# Fitting a nanobody to a UPF0033 domain

A surface that mixes oily, polar and charged side chains poses a double problem: a binder has to cover the nonpolar parts while leaving the polar groups with partners or with access to water. The target here, a UPF0033 domain-containing protein from Comamonadaceae, offered such a surface. Valine and leucine lay among threonine, glutamine, lysine, histidine and glutamate, spread over helix and neighboring strands.

All structures and binding effects described here were computed, and none was measured.

Target sequence: MSGPNHNQRETPANQATPELDARGLGSPLPVLRAHRAMRELLPGEQLRVLTSHPQTVTEFQLLAKHVPGCELLSQEEREGSFVHLLLRRR

Starting nanobody sequence: QVQLQESGGGLVQAGGSLRLSCAASGRTISDYVMGWYRQAPGKERELVATISSGGNTFYADSVRGRFTIARDNAKNTVYLQMNSLNPEDTAVYYCNAEDYDFGEEEYYDYWGQGTQVTVSS

The predicted pose of the binder on its target:
């Protein structure tokens, strides 16, 4: 059953940033999944994406360059994985 | 075609600093993801730092806090400031420029010839 929380979008005080777990997926799947997920967000919302390979660092930088309304806010290495934070501007 | 030429490598004592430069020619680097990679003898090439066309940076955990990547689009150059060097930083350092054309689904990937950095104890 799909959760209504994504369709109703609560205020930030009690809502964690949506997270897409793309660990274990090979290129280009993490970027493609992230692109699709960004289209489901409201403008101003963020998406945290988890990936396994260092190659995704530059791949997400390229995604943000080429997708209108997509901004890459940060990237960090965390517990052997990579964490990419995206923002939908429009 | 983009041509990349690294400079600034050399021998330095542990705790010292070096600044690597990567001069690009052929095309401007303003639209490219620029990066530094390194390879020690007998090891795989590893990512050190990247800077996106929009200025976002990423650093490998082994260098974060010690290395700084910067781009100067007006000079068509990217830099790697390396501080607090230790012997484990000894490697050949390579400059990289990447782009992907989603319309033609073509990947562009350019590498310099490398510059040797040697850190003595």

Residues are numbered sequentially along each chain, without an antibody numbering scheme. CDR1, CDR2 and CDR3 are the nanobody's variable loops. Each mutant was made from the best design so far and compared with it.

## 1. T57I

Binder T57, in CDR2, had no lasting contact with the target. The isoleucine mutant ranked better and became the best design so far.

I57 only grazed target Q61, but its neighbor, binder N56, now rested against target L72. Isoleucine keeps threonine's branched shape while losing the hydroxyl, and it may have helped indirectly by settling the loop.

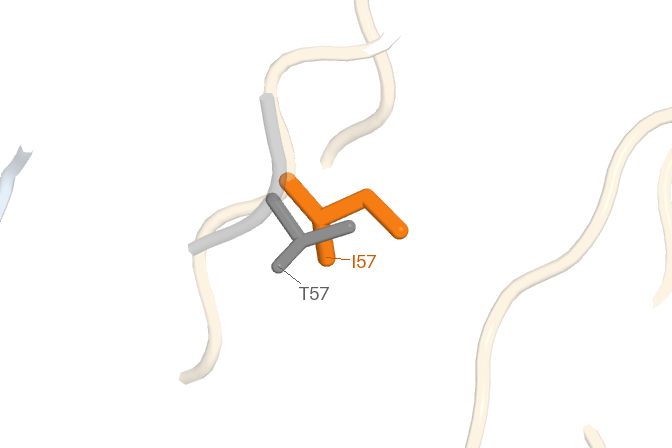
Binder T57I, with the old side chain in gray and the new in orange; target residues are blue in the close-ups, though none is near enough to appear here. In every panel, a dashed line is a polar contact in that particular model; some don't hold up in repeat predictions, and the text doesn't count them.

## 2. V33L

In CDR1, binder V33 sat against target T58, Q61 and L62. With leucine there, the design was a far poorer predicted binder.

No reliable bound arrangement emerged. Leucine is also nonpolar but reaches farther, which suggests that this spot against the helix had little room to spare.

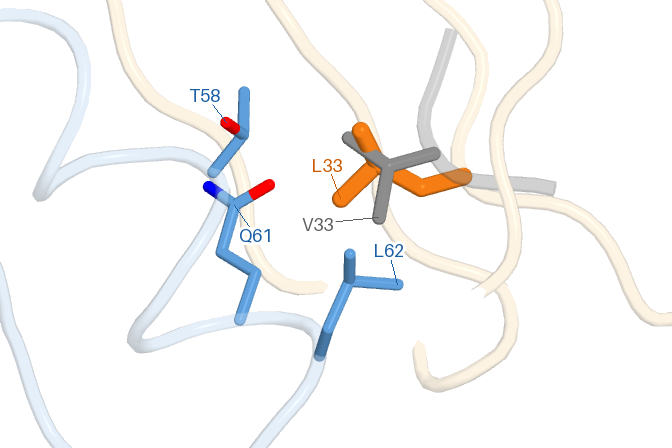
Binder V33L beside target T58, Q61 and L62.

## 3. D31N/N56D/F58A

Binder D31 made a backbone hydrogen bond to target K65, and binder N56 touched target L72 and hydrogen-bonded to its backbone. Binder F58 lay across target V57, Q75, E76, E77 and F82. This mutant was far inferior by the score.

It could not be placed on the target with confidence. Removing the broad phenyl ring was a plausible cause, but the two changes of charge could also have contributed.

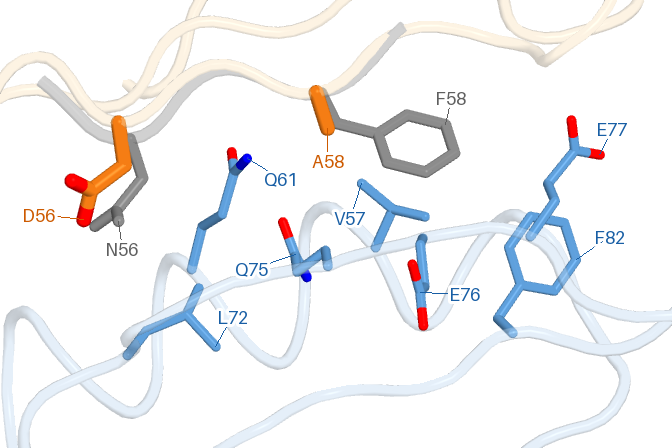
Binder F58A and N56D laid onto the earlier design's pose, with target V57, Q61, L72, Q75, E76, E77 and F82.

## 4. N56Y

This replacement changed only binder N56, the CDR2 partner of target L72 and its backbone. The mutant ranked worse.

Y56 touched target L72, S74 and Q75 and hydrogen-bonded to the Q75 backbone, but the bond to L72 was gone. Wider coverage of the strand apparently did not make up for the fit of the small amide.

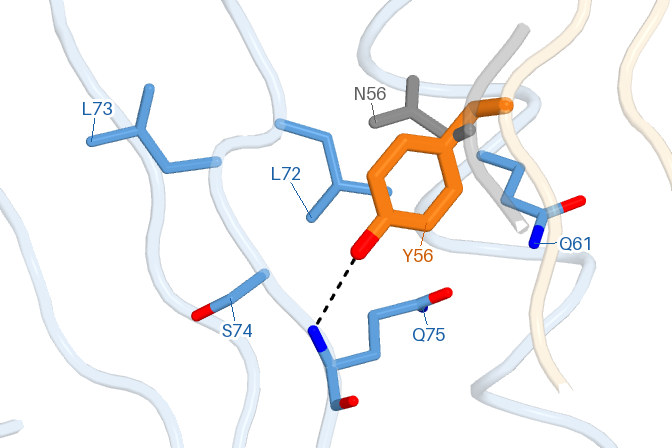
Binder N56Y near target Q61, L72, L73, S74 and Q75.

## 5. V33A/F58Y/E105D

Binder V33 met the target helix at T58, Q61 and L62, binder F58 covered the patch around target V57 and F82, and binder E105 in CDR3 had no regular partner. Together, the replacements gave a far poorer predicted binder.

The binding mode was left uncertain. Alanine could have left a gap and tyrosine could have crowded its patch, but this mutant did not separate the effects.

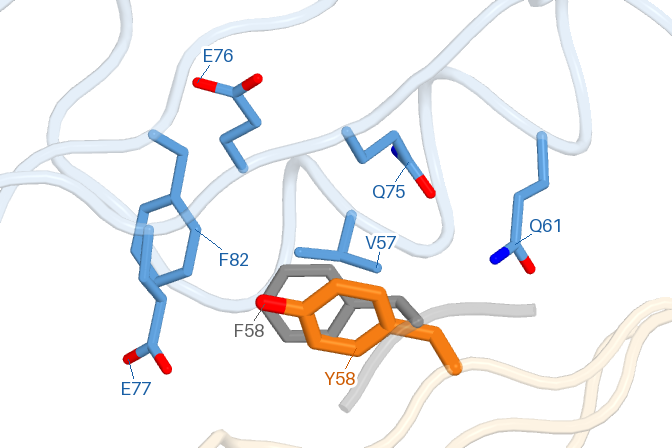
Binder F58Y with target V57, Q61, Q75, E76, E77 and F82.

## 6. S52N

The small S52 of binder CDR2 rested against target Q61. Asparagine in its place was inferior by the score.

N52 kept that contact and added a hydrogen bond to the Q61 backbone, while binder N56 also reached Q61. These gains did not explain the result, although fitting a larger polar group here may have carried a cost.

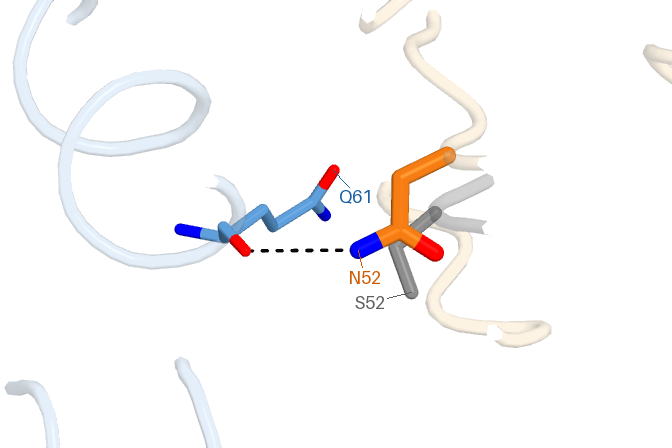
Binder S52N next to target Q61.

## 7. D99L

Binder D99, in CDR3, formed a salt bridge with target K65 and a hydrogen bond with target H66. The leucine mutant ranked far worse.

No trustworthy complex was predicted. Leucine is similar in size to aspartate but can form neither interaction, so it probably left this polar part of the helix poorly matched.

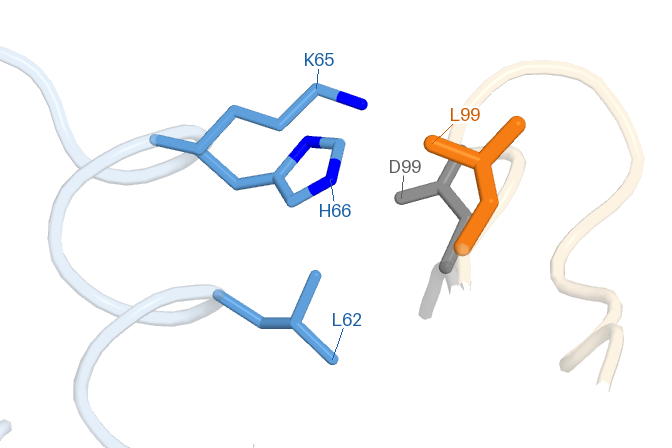
Binder D99L laid onto the earlier design's pose, near target L62, K65 and H66.

## 8. S53G/N56L/Y100A

Binder S53 brushed target K65, binder N56 touched and hydrogen-bonded to target L72, and the backbone of binder Y100 bonded to target H66. By the score, the combination was far inferior.

Its position on the target was unresolved. Leucine lacks asparagine's hydrogen-bonding amide, glycine can loosen a loop, and alanine removes tyrosine's ring. Any of these could have mattered.

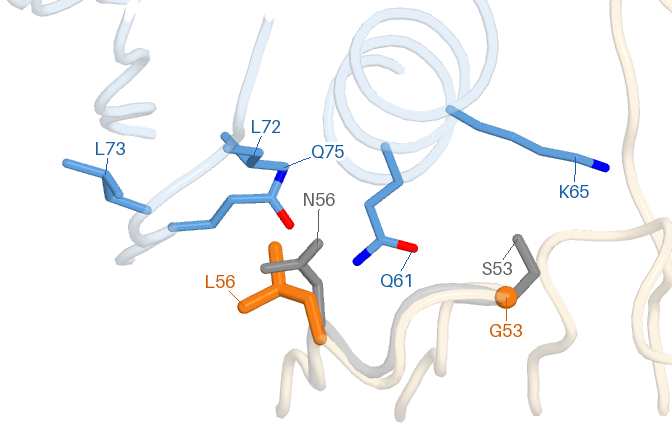
Binder N56L and S53G with target Q61, K65, L72, L73 and Q75.

## 9. F58Y

Here the sole change was a hydroxyl added to binder F58, whose ring met target V57, Q75, E76, E77 and F82. The result was a far poorer predicted binder.

The model found no dependable placement. The patch seemed to suit a plain nonpolar ring, perhaps lacking space or a partner for the hydroxyl. This replacement could account for the fall in mutant 5, so the effects of V33A and E105D remained unknown.

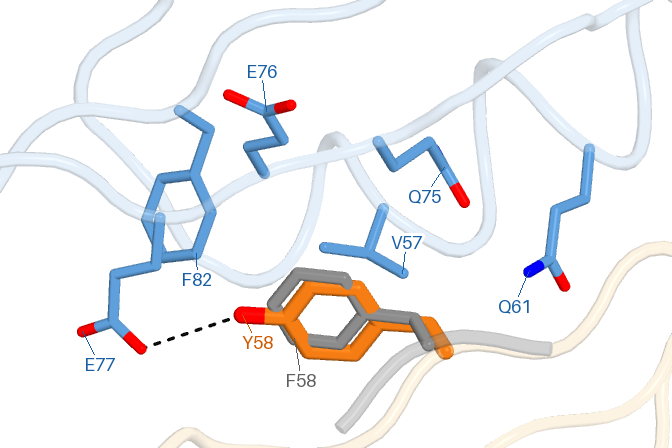
Binder F58Y among target V57, Q61, Q75, E76, E77 and F82.

## 10. N56S

Serine shortened binder N56, which had leaned on target L72 and bonded to its backbone. This mutant ranked worse than the best design so far.

S56 only skimmed target Q61 and L72, without the hydrogen bond. Since tyrosine had lost the same bond, asparagine probably offered the reach and geometry that this stretch of backbone required.

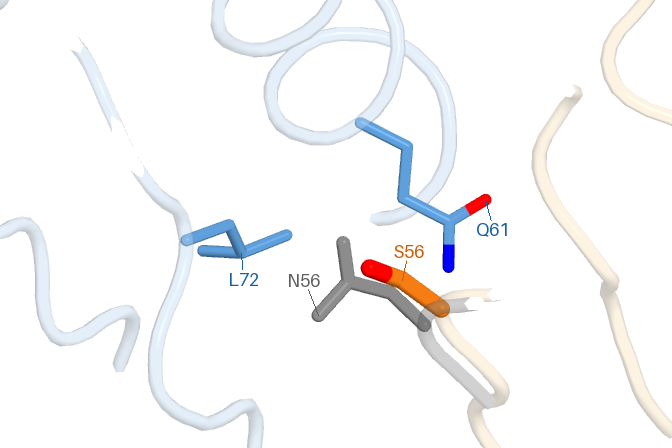
Binder N56S near target Q61 and L72.

## 11. F58R

Arginine replaced binder F58, which had contacted target E76 and E77 as well as V57, Q75 and F82. The mutant was far inferior by the score.

No convincing bound structure resulted. Nearby glutamates might seem to invite a positive charge, but this outcome, like that of tyrosine, pointed to a need for nonpolar cover over target V57 and F82.

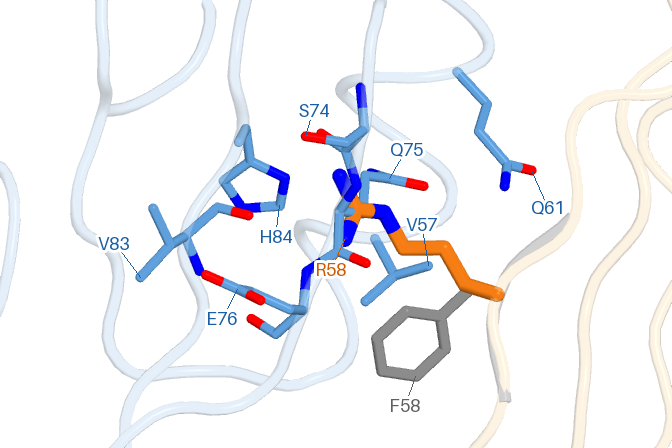
Binder F58R laid onto the earlier design's pose, with target V57, Q61, S74, Q75, E76, V83 and H84.

## 12. D31F

Binder D31 in CDR1 hydrogen-bonded to target K65 through its backbone. Phenylalanine at this position ranked far worse.

The predicted docking was unreliable. A backbone bond can in principle survive a change of side chain, so the cause may have been the loss of negative charge near the lysine or a change in loop shape.

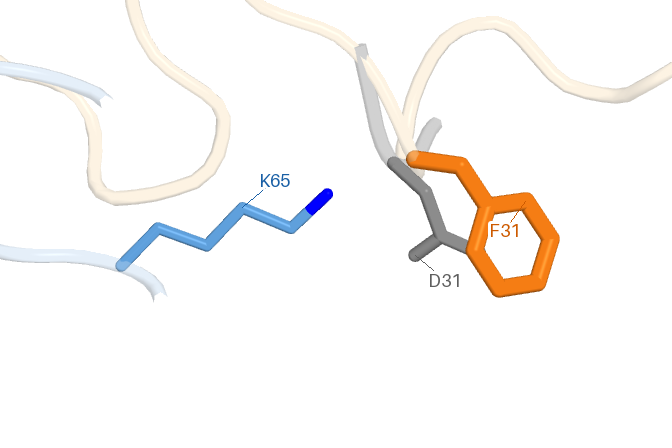
Binder D31F beside target K65.

## 13. D31W

Tryptophan was next placed at binder D31, the backbone partner of target K65. It made a poorer predicted binder.

W31 retained the backbone hydrogen bond and gained no other contact. The larger ring did less harm than phenylalanine, so bulk alone was no explanation. Both removed the carboxylate, which may have contributed, but the contacts did not account for the gap between them.

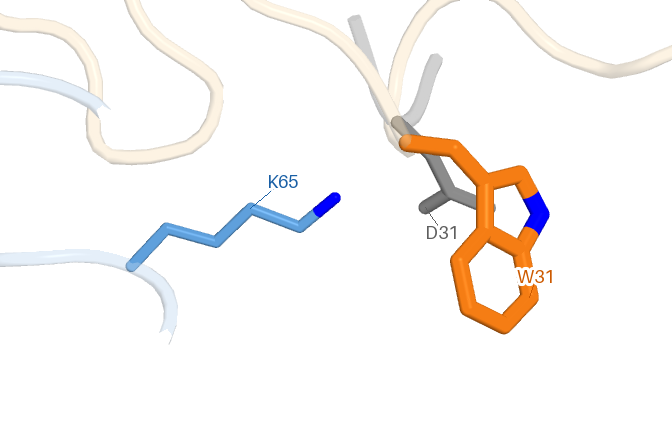
Binder D31W beside target K65.

## 14. S52R

Binder S52, lying against target Q61, was exchanged for the long, positively charged arginine. The mutant ranked far worse.

Its placement was too uncertain to assign contacts. Together with S52N, it suggested that space here was limited, and repulsion from target K65 may have added to the penalty.

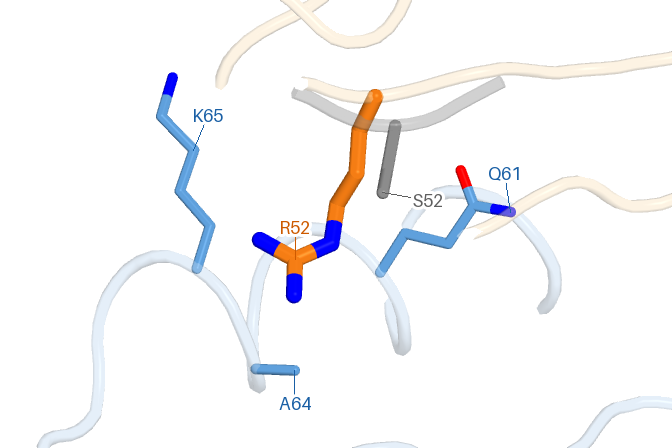
Binder S52R near target Q61, A64 and K65.

## 15. S53D

Binder S53 in CDR2 made only glancing contact with target K65. Aspartate proved superior by the score, and this mutant became the best design so far.

D53 was likewise only at the fringe of K65. That lysine now hydrogen-bonded to the backbone of binder S30 instead of D31 and lost its salt bridge with binder D99. At target Q61, binder N56 gained contact and binder S52 lost it. Longer-range attraction between D53 and the lysine may have helped, but the contacts gave no clear reason for the gain.

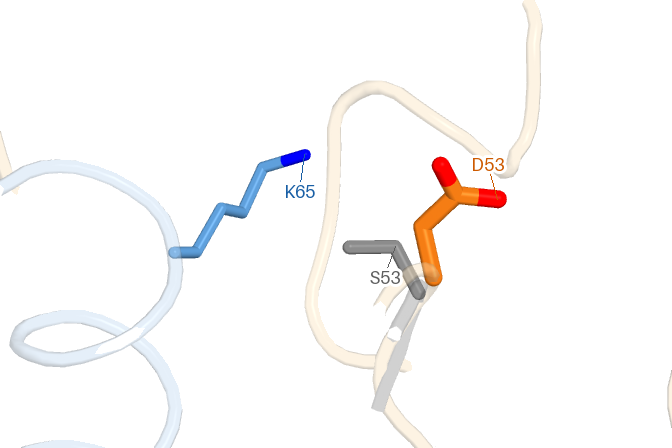
Binder S53D near target K65.

## 16. D53S/G103A/D109Q

Binder D53, at the edge of target K65, reverted to serine, while binder G103 and D109 in CDR3 had no persistent target contacts. The mutant was a better predicted binder and became the best design so far.

S53 again brushed target K65, whose backbone partner switched back from binder S30 to D31, and binder S52 regained target Q61. Binder E98 shifted its packing from target T58 to L62, and binder F102 lost touch with target V31.

Neither A103 nor Q109 held a target contact. Yet they were the only differences from mutant 1, which ranked lower, so the pair appeared to help, perhaps by shaping CDR3. Neither was tested alone.

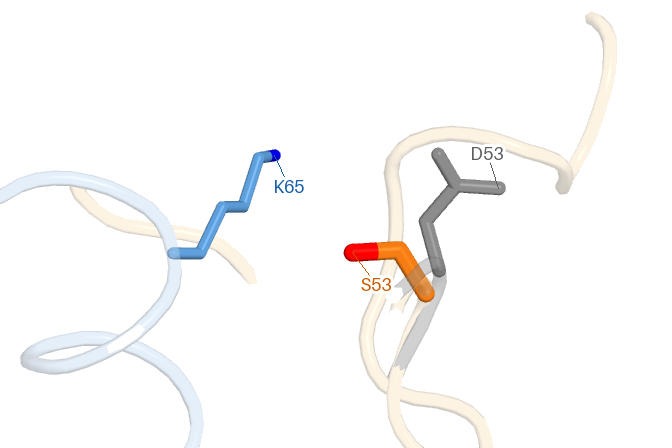
Binder D53S near target K65.

## The resulting design

Mutant 16 was the best overall, carrying T57I/G103A/D109Q relative to the start. It ranked far better than the starting nanobody, and its interface was predicted with confidence.

Final sequence: QVQLQESGGGLVQAGGSLRLSCAASGRTISDYVMGWYRQAPGKERELVATISSGGNIFYADSVRGRFTIARDNAKNTVYLQMNSLNPEDTAVYYCNAEDYDFAEEEYYQYWGQGTQVTVSS

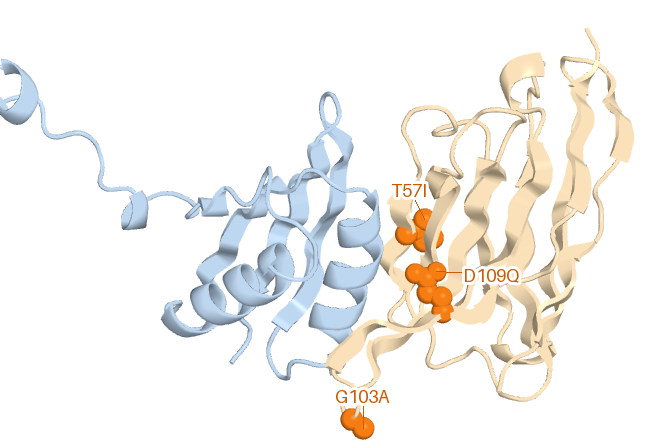
The whole final complex, with the target in pale blue, the binder in pale orange and the side chains that differ from the start as orange spheres.

## What this target wants from a binder

On the target's strand side, the predictions favored a plain aromatic ring at binder F58, over target V57 and F82, and an amide at binder N56 to bond with the backbone of target L72. Against the helix at target T58, Q61 and L62, they favored compact side chains at binder V33 and S52. Near target K65 and H66, they favored aspartate at binder positions 31 and 99.

Binder L47, T50, D61, E98, F102 and Y107 completed the modelled interface but were never varied, so their best side chains remained unknown.

The predictions argued against a hydroxyl or positive charge at binder position 58, larger side chains at 33 or 52, tyrosine or serine at 56, aromatics at 31 and leucine at 99. Extra contacts did not by themselves improve predicted binding. The gains came from keeping the central side chains and changing positions with little or no direct contact, as with isoleucine at 57 and the A103/Q109 pair in CDR3.